The target was a YrhK domain-containing protein from Paenibacillus: MKVYNKHYIKACESFLYMTTDDIIARQLRSENRLLVNEYLVKIGTLVFMGAFFLTSNLVVPSELSFIRWSLSEIIIYIGLLYFASRSSKRCRAFSDAAEIMLQFDTEEARRTYFDEKLRHQL

The starting nanobody, numbered sequentially along its chain, was: QVQLVESGGALVQPGGSLRLSCAASGFFDINYNIRWYRQAPGKEREWVAYIKRFIDRTSYEDSVKGRFTISRDDARNTVYLQMNSLKPEDTAVYYCAKEERRRGGKYYLSWGQGTQVTVSS

Co-folded model of the target and the binder:
Amino acid sequence: MKVYNKHYIKACESFLYMTTDDIIARQLRSENRLLVNEYLVKIGTLVFMGAFFLTSNLVVPSELSFIRWSLSEIIIYIGLLYFASRSSKRCRAFSDAAEIMLQFDTEEARRTYFDEKLRHQL
Amino acid sequence: QVQLVESGGALVQPGGSLRLSCAASGFFDINYNIRWYRQAPGKEREWVAYIKRFIDRTSYEDSVKGRFTISRDDARNTVYLQMNSLKPEDTAVYYCAKEERRRGGKYYLSWGQGTQVTVSS
Repeated sequence: MKVYNKHYIKACESFLYMTTDDIIARQLRSENRLLVNEYLVKIGTLVFMGAFFLTSNLVVPSELSFIRWSLSEIIIYIGLLYFASRSSKRCRAFSDAAEIMLQFDTEEARRTYFDEKLRHQL
Repeated sequence: QVQLVESGGALVQPGGSLRLSCAASGFFDINYNIRWYRQAPGKEREWVAYIKRFIDRTSYEDSVKGRFTISRDDARNTVYLQMNSLKPEDTAVYYCAKEERRRGGKYYLSWGQGTQVTVSS
């Protein structure tokens, strides 16, 4: 018996009342968000590297100023990584859930599958 | 309209390898997903793998992870499913499928004819 993450189960539940058209459209939106998150991390990494280089190599007035700026840059960057990671996890769960639900042609079959395999893990 | 043609199905011994092809004819949207599904006799159809062409993302059903690899050849409009370490449980008709949009804006899955894969001694 496989234990699924909460995002996957919630995604499958949301698809129970959707048509095939809606499921495919939602999957495409989730996949586009994954792409956006990938670029957000790449651009954010370049911005962080540039900012940290400037802080490290351009004169700041004191050691306390350097420490304060460096910590701020690190905290912001870790926040970015955390946000993108959480968003991507949810989007991958939605995309994978869509593939499972698309194996069924009818809403009734999807509800039967969900009731048998997934409902107990809510 | 796009037609999908699967090929490469064969009889293979356990532990063997096989490469399936899904060739697409007709118009392509550069940003499409190709899925592989399989259906064993007397069982429901089950999802195997997908690939999204534009963002180059792949996903696999748990029982095939590490054994199957999905890939694409854009020049030939073909998606491949490389199946390694085949088990008798992998015996099924394998189908590829692609989302298409009807005139009027609704999506549906378009299916190929299927190719038989048999894994037995």

All structures and binding effects described here were computed rather than measured.

## Trial 1: S59K+G105N+K106Y

In the starting design, the first parent, Ser59 of CDR2 hydrogen-bonded to target Asp96. In CDR3, Gly105 grazed target Asp21 and Lys106 rested against it. The predicted consequence of S59K+G105N+K106Y was a large loss in complex formation. No reliable pose emerged, and the blame could not be assigned to any one edit.

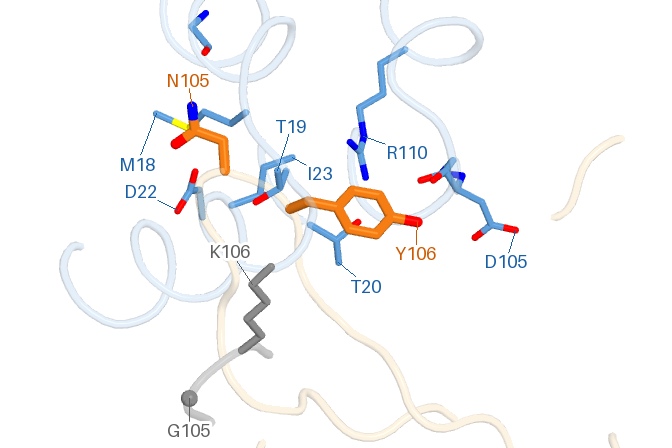
G105N+K106Y is laid onto the parent's pose near target Met18, Thr19, Thr20 and Asp22, with old side chains gray, new ones orange and target residues blue. Here and below, any dashes link polar atoms that lie close in one sampled model; the text counts only contacts that most of the models share.

## Trial 2: F54A

Phe54 of CDR2 lay against target Leu35. Carrying F54A, the nanobody was predicted to bind far more weakly than the parent. It could not be placed with confidence, suggesting that this particular parent depended on the hydrophobic contact.

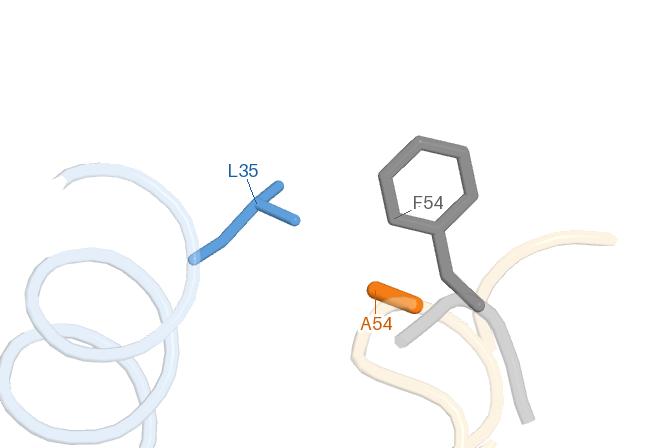
F54A is laid onto the parent's pose beside target Leu35.

## Trial 3: N33R

Asn33 of CDR1 hydrogen-bonded to target Glu31. Following N33R, the modelled complex was far less stable, with no dependable pose. Arginine can pair with glutamate, but may have been too long for this space.

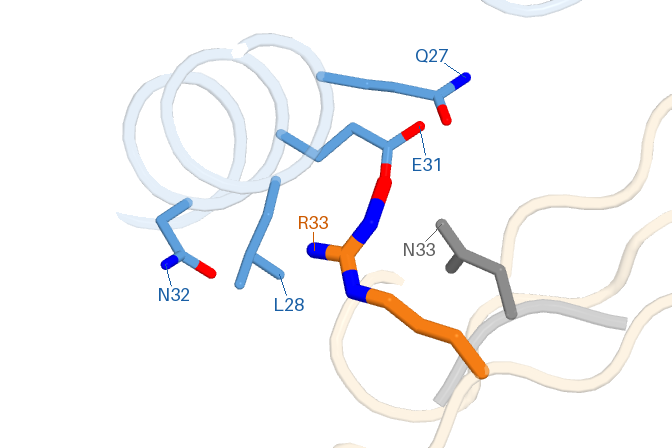
N33R is shown with target Gln27, Leu28, Glu31 and Asn32.

## Trial 4: Y50R

Tyr50 of CDR2 hydrogen-bonded to target Ser95 and leaned on target Glu99. Y50R brought a large loss in predicted binding and left the pose unresolved. Even among acidic neighbours, a positive charge apparently could not replace the aromatic ring.

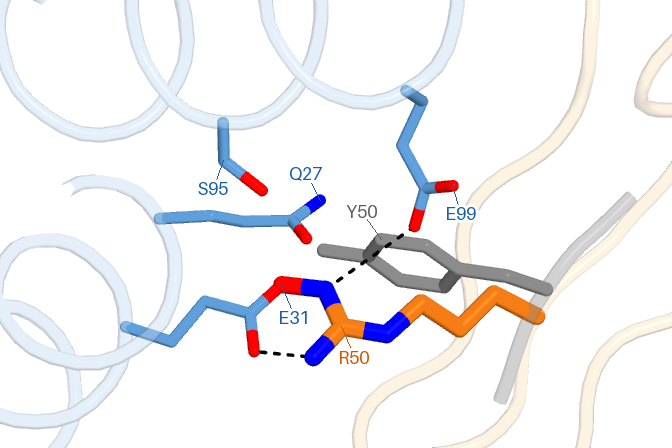
Y50R is shown with target Gln27, Glu31, Ser95 and Glu99.

## Trial 5: S59L

This edit removed the Ser59 hydroxyl that bonded to target Asp96. With S59L, the nanobody was expected to be a far weaker binder, and no clear pose formed. Together with trial 1, this suggested that a small polar residue suited the position.

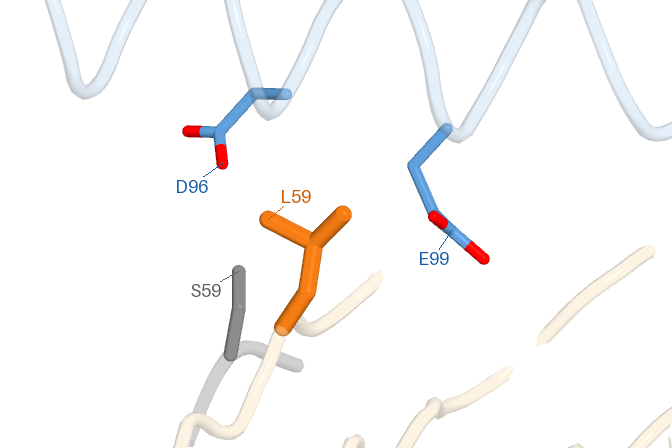
S59L appears beside target Asp96 and Glu99.

## Trial 6: E99P

The binder's own Glu99, in CDR3, sat against target Ile24. Following E99P, the modelled complex was more stable, and this variant became the parent. Proline only brushed Ile24, but CDR2 contacts shifted. Binder Tyr50 met target Glu31, while Arg57 took over Lys52's salt bridge to that residue and hydrogen-bonded to target Ser95. Removing a negative charge near an acidic surface may have let the binder settle differently.

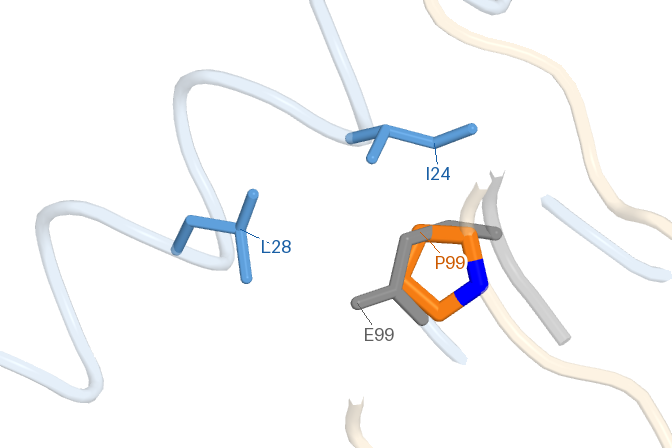
E99P is shown with target Ile24 and Leu28.

## Trial 7: R35H+Y50N+Y108I

Arg35 of CDR1 hydrogen-bonded to target Gln27 and formed a salt bridge with target Glu99. Binder Tyr50 contacted both, plus Glu31, while Tyr108 of CDR3 grazed target Ile24. The computed effect of R35H+Y50N+Y108I on complex formation was a loss. His35 and Asn50 each hydrogen-bonded to target Glu99, but neither reached Gln27, and binder Arg57 lost its bridge to Glu31. New salt bridges from binder Lys52 apparently could not compensate.

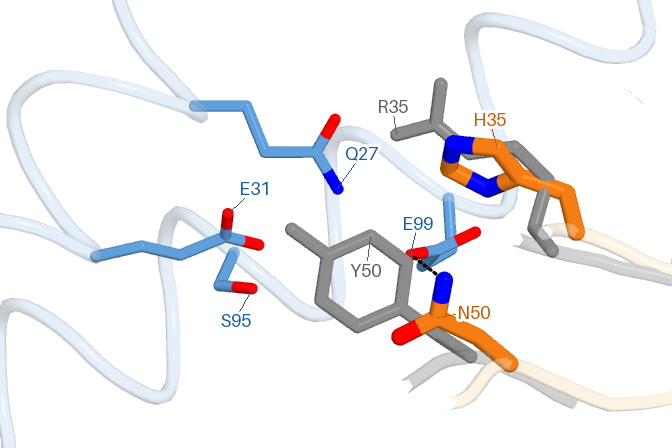
R35H+Y50N is shown with target Gln27, Glu31, Ser95 and Glu99.

## Trial 8: I55M+Y107H+Y108N

Ile55 of CDR2 touched target Leu35. In CDR3, Tyr107 covered target Ile24, Ala25 and Leu28 and made a backbone hydrogen bond to Asp21, while Tyr108 skimmed Ile24. Carrying I55M+Y107H+Y108N, the binder was predicted to be weaker than the parent. Met55 additionally reached target Glu38, and His107 gained a bond to Asp21 but left Ala25 and Leu28. That lost coverage was one plausible cause.

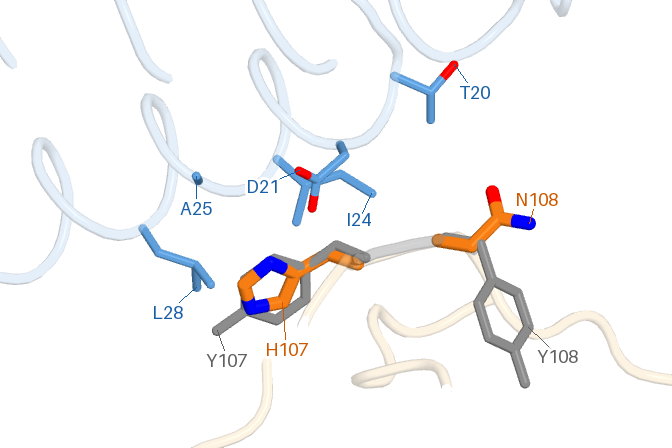
Y107H+Y108N appears with target Thr20, Asp21, Ile24, Ala25 and Leu28.

## Trial 9: Y50D

The parent's Tyr50 nestled among target Gln27, Glu31 and Glu99. Following Y50D, the computed complex was far less stable and had no trustworthy pose. Aspartate probably both sacrificed the ring's packing and repelled the two glutamates.

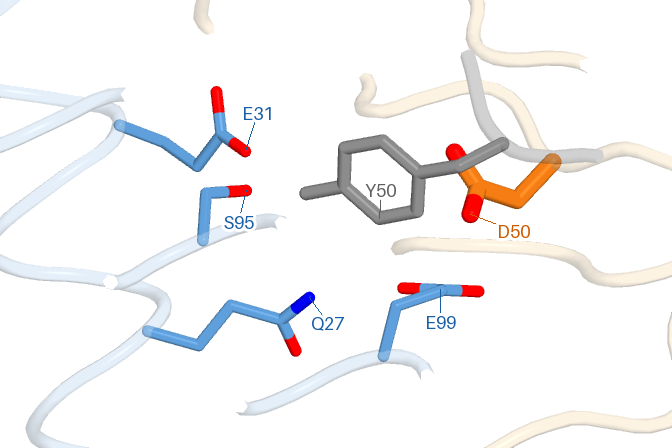
Y50D is shown with target Gln27, Glu31, Ser95 and Glu99.

## Trial 10: Y107S

This edit removed the binder ring spanning target Ile24, Ala25 and Leu28. For predicted binding, Y107S meant a loss. Ser107 engaged only target Asp21, and binder Lys106 and Leu109 lost their contacts too. Serine was probably too small to cover the hydrophobic patch.

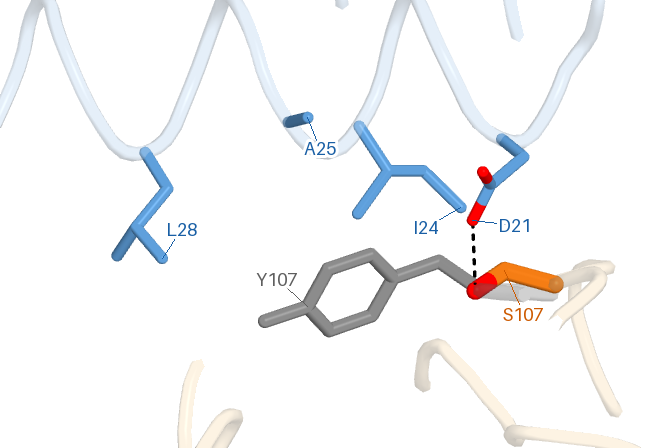
Y107S is shown with target Asp21, Ile24, Ala25 and Leu28.

## Trial 11: Y32F

Tyr32 of CDR1 made no lasting contact with the target. Carrying Y32F, the nanobody was expected to bind about as well as the parent, which was retained. Phenylalanine made no lasting contact either, so the hydroxyl was probably dispensable.

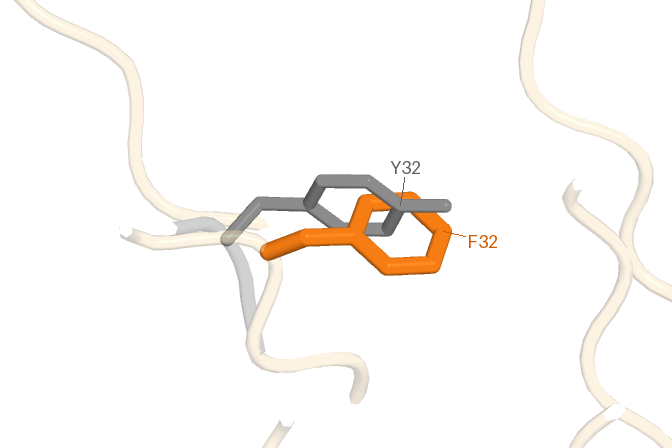
Y32F is shown with no target residue close enough to draw.

## Trial 12: R35V+I55V+R57G

Binder Arg35 held target Gln27 and Glu99, and Ile55 touched target Leu35. Binder Arg57 formed salt bridges with target Glu31 and Asp96, also contacting Leu34 and Ser95. Following R35V+I55V+R57G, the modelled complex was far less stable, without a credible pose. Losing two arginines that paired with acids was a likely cause, although neither edit was tested alone.

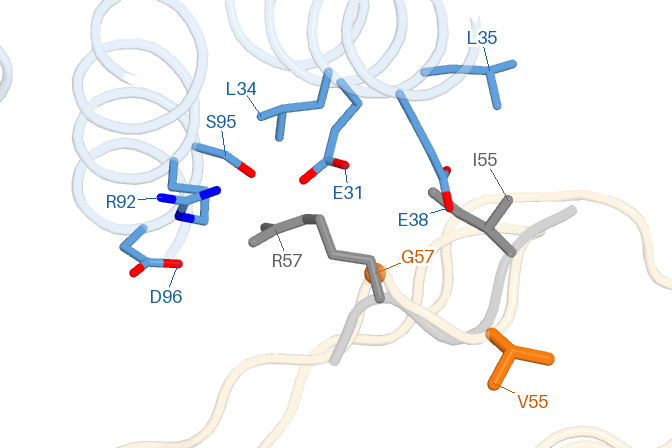
I55V+R57G is laid onto the parent's pose near target Glu31, Leu34, Leu35, Ser95 and Asp96.

## Trial 13: P99S

The parent's Pro99 only brushed target Ile24. P99S made essentially no difference to predicted complex formation, and proline stayed. Serine rested against Ile24, and its acceptance suggested that trial 6 owed more to removing glutamate than to proline's rigidity.

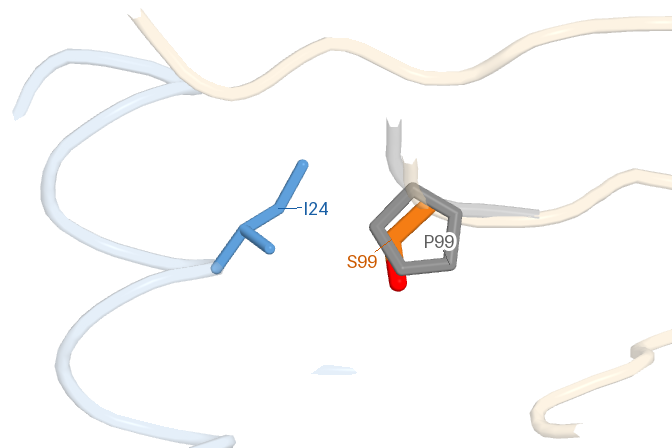
P99S appears beside target Ile24.

## Trial 14: Y107I

Here a branched aliphatic residue replaced the binder tyrosine covering target Ile24, Ala25 and Leu28. With Y107I, the binder was predicted to be weaker than the parent. Isoleucine kept the backbone bond to target Asp21 and touched Ile24, but missed Ala25 and Leu28. Hydrophobicity without tyrosine's reach seemed insufficient.

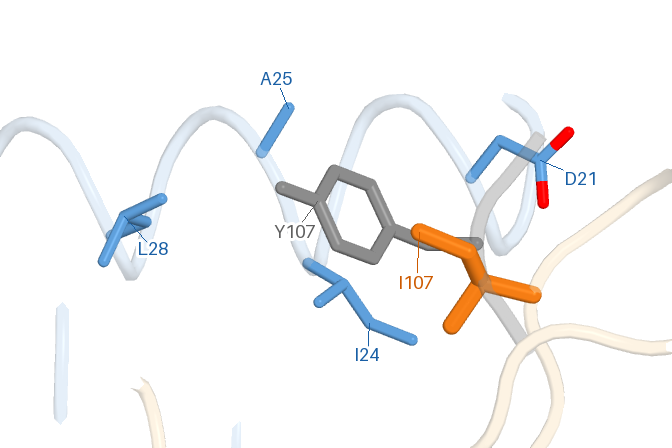
Y107I is shown with target Asp21, Ile24, Ala25 and Leu28.

## Trial 15: F28T+K52A+F54A

In this parent, Lys52 of CDR2 lay against target Glu31, while neither Phe28 of CDR1 nor Phe54 contacted the target consistently. Following F28T+K52A+F54A, the modelled complex was more stable, and all three edits were carried forward. Thr28 stayed uninvolved, Ala52 touched target Glu31, and Ala54 met target Leu35. No single edit could be credited. Unlike in trial 2, Phe54 had no steady contact to lose, which may explain why alanine was now accepted.

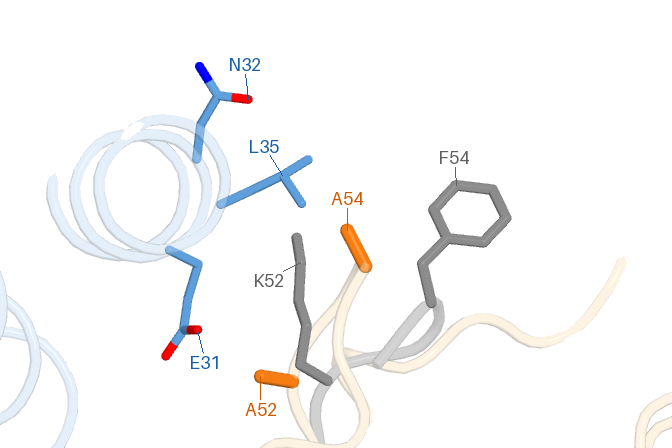
K52A+F54A is shown with target Glu31, Asn32 and Leu35.

## Trial 16: A52G

The new parent's Ala52 rested on target Glu31. The predicted consequence of A52G was a gain in binding, and this variant became the parent. Glycine hardly touched Glu31, but binder Ala54 reached target Leu34, Ile55 made a backbone hydrogen bond to target Glu38, and Arg57 regained a bond to target Ser95 lost in trial 15. Extra room or backbone freedom probably let CDR2 fit more closely.

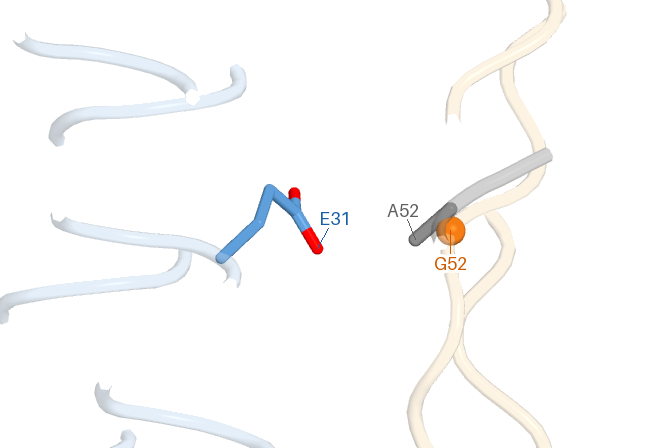
A52G appears beside target Glu31.

## Trial 17: R53L

Arg53 of CDR2 leaned against target Leu35. Carrying R53L, the nanobody was predicted to bind much like the parent, so arginine was kept. Leucine only grazed target Glu31 and Leu35, suggesting that this side chain contributed little.

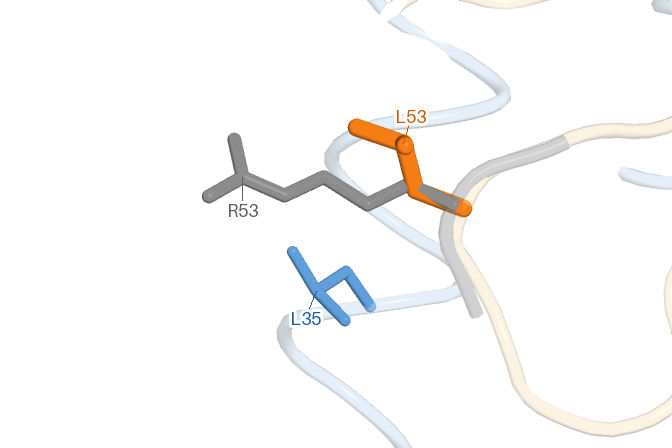
R53L is shown with target Glu31 and Leu35.

## What the predictions favored

The best design carried F28T+K52G+F54A+E99P. Its predicted binding was far better than the starting design's, and its interface was modelled with moderate confidence.

Its sequence was: QVQLVESGGALVQPGGSLRLSCAASGFTDINYNIRWYRQAPGKEREWVAYIGRAIDRTSYEDSVKGRFTISRDDARNTVYLQMNSLKPEDTAVYYCAKPERRRGGKYYLSWGQGTQVTVSS

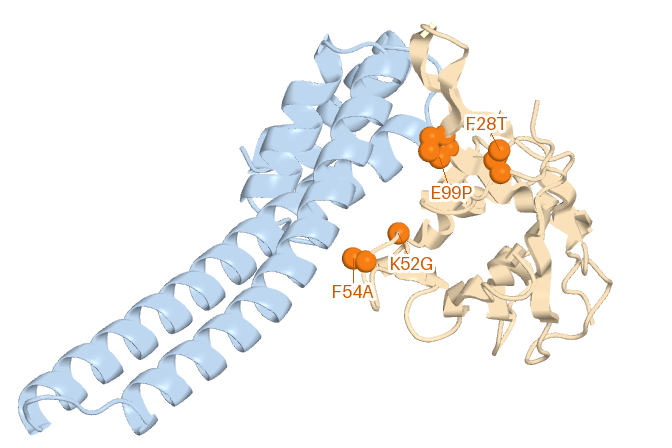
The whole final complex shows the target in pale blue and the binder in pale orange, with side chains that differ from the start as orange spheres.

The predictions favored a binder that met the target's acidic helices with well-placed arginines: Arg35 against target Glu99, and Arg57 between target Glu31 and Asp96. They also favored tyrosines at binder positions 50 and 107, the latter covering target Ile24, Ala25 and Leu28, and small polar residues at 33 and 59. Framework residues Tyr37, Arg45, Trp47 and Asp62 added contacts but were never varied.

Improvement came with an uncharged residue at binder position 99 and a trimmed CDR2 with glycine at 52, while alanine at 54 was accepted only alongside other edits. The changes to avoid in the binder were acids at 50 or 99, arginine at 33 or 50, bulk at 59, and shorter side chains at 107.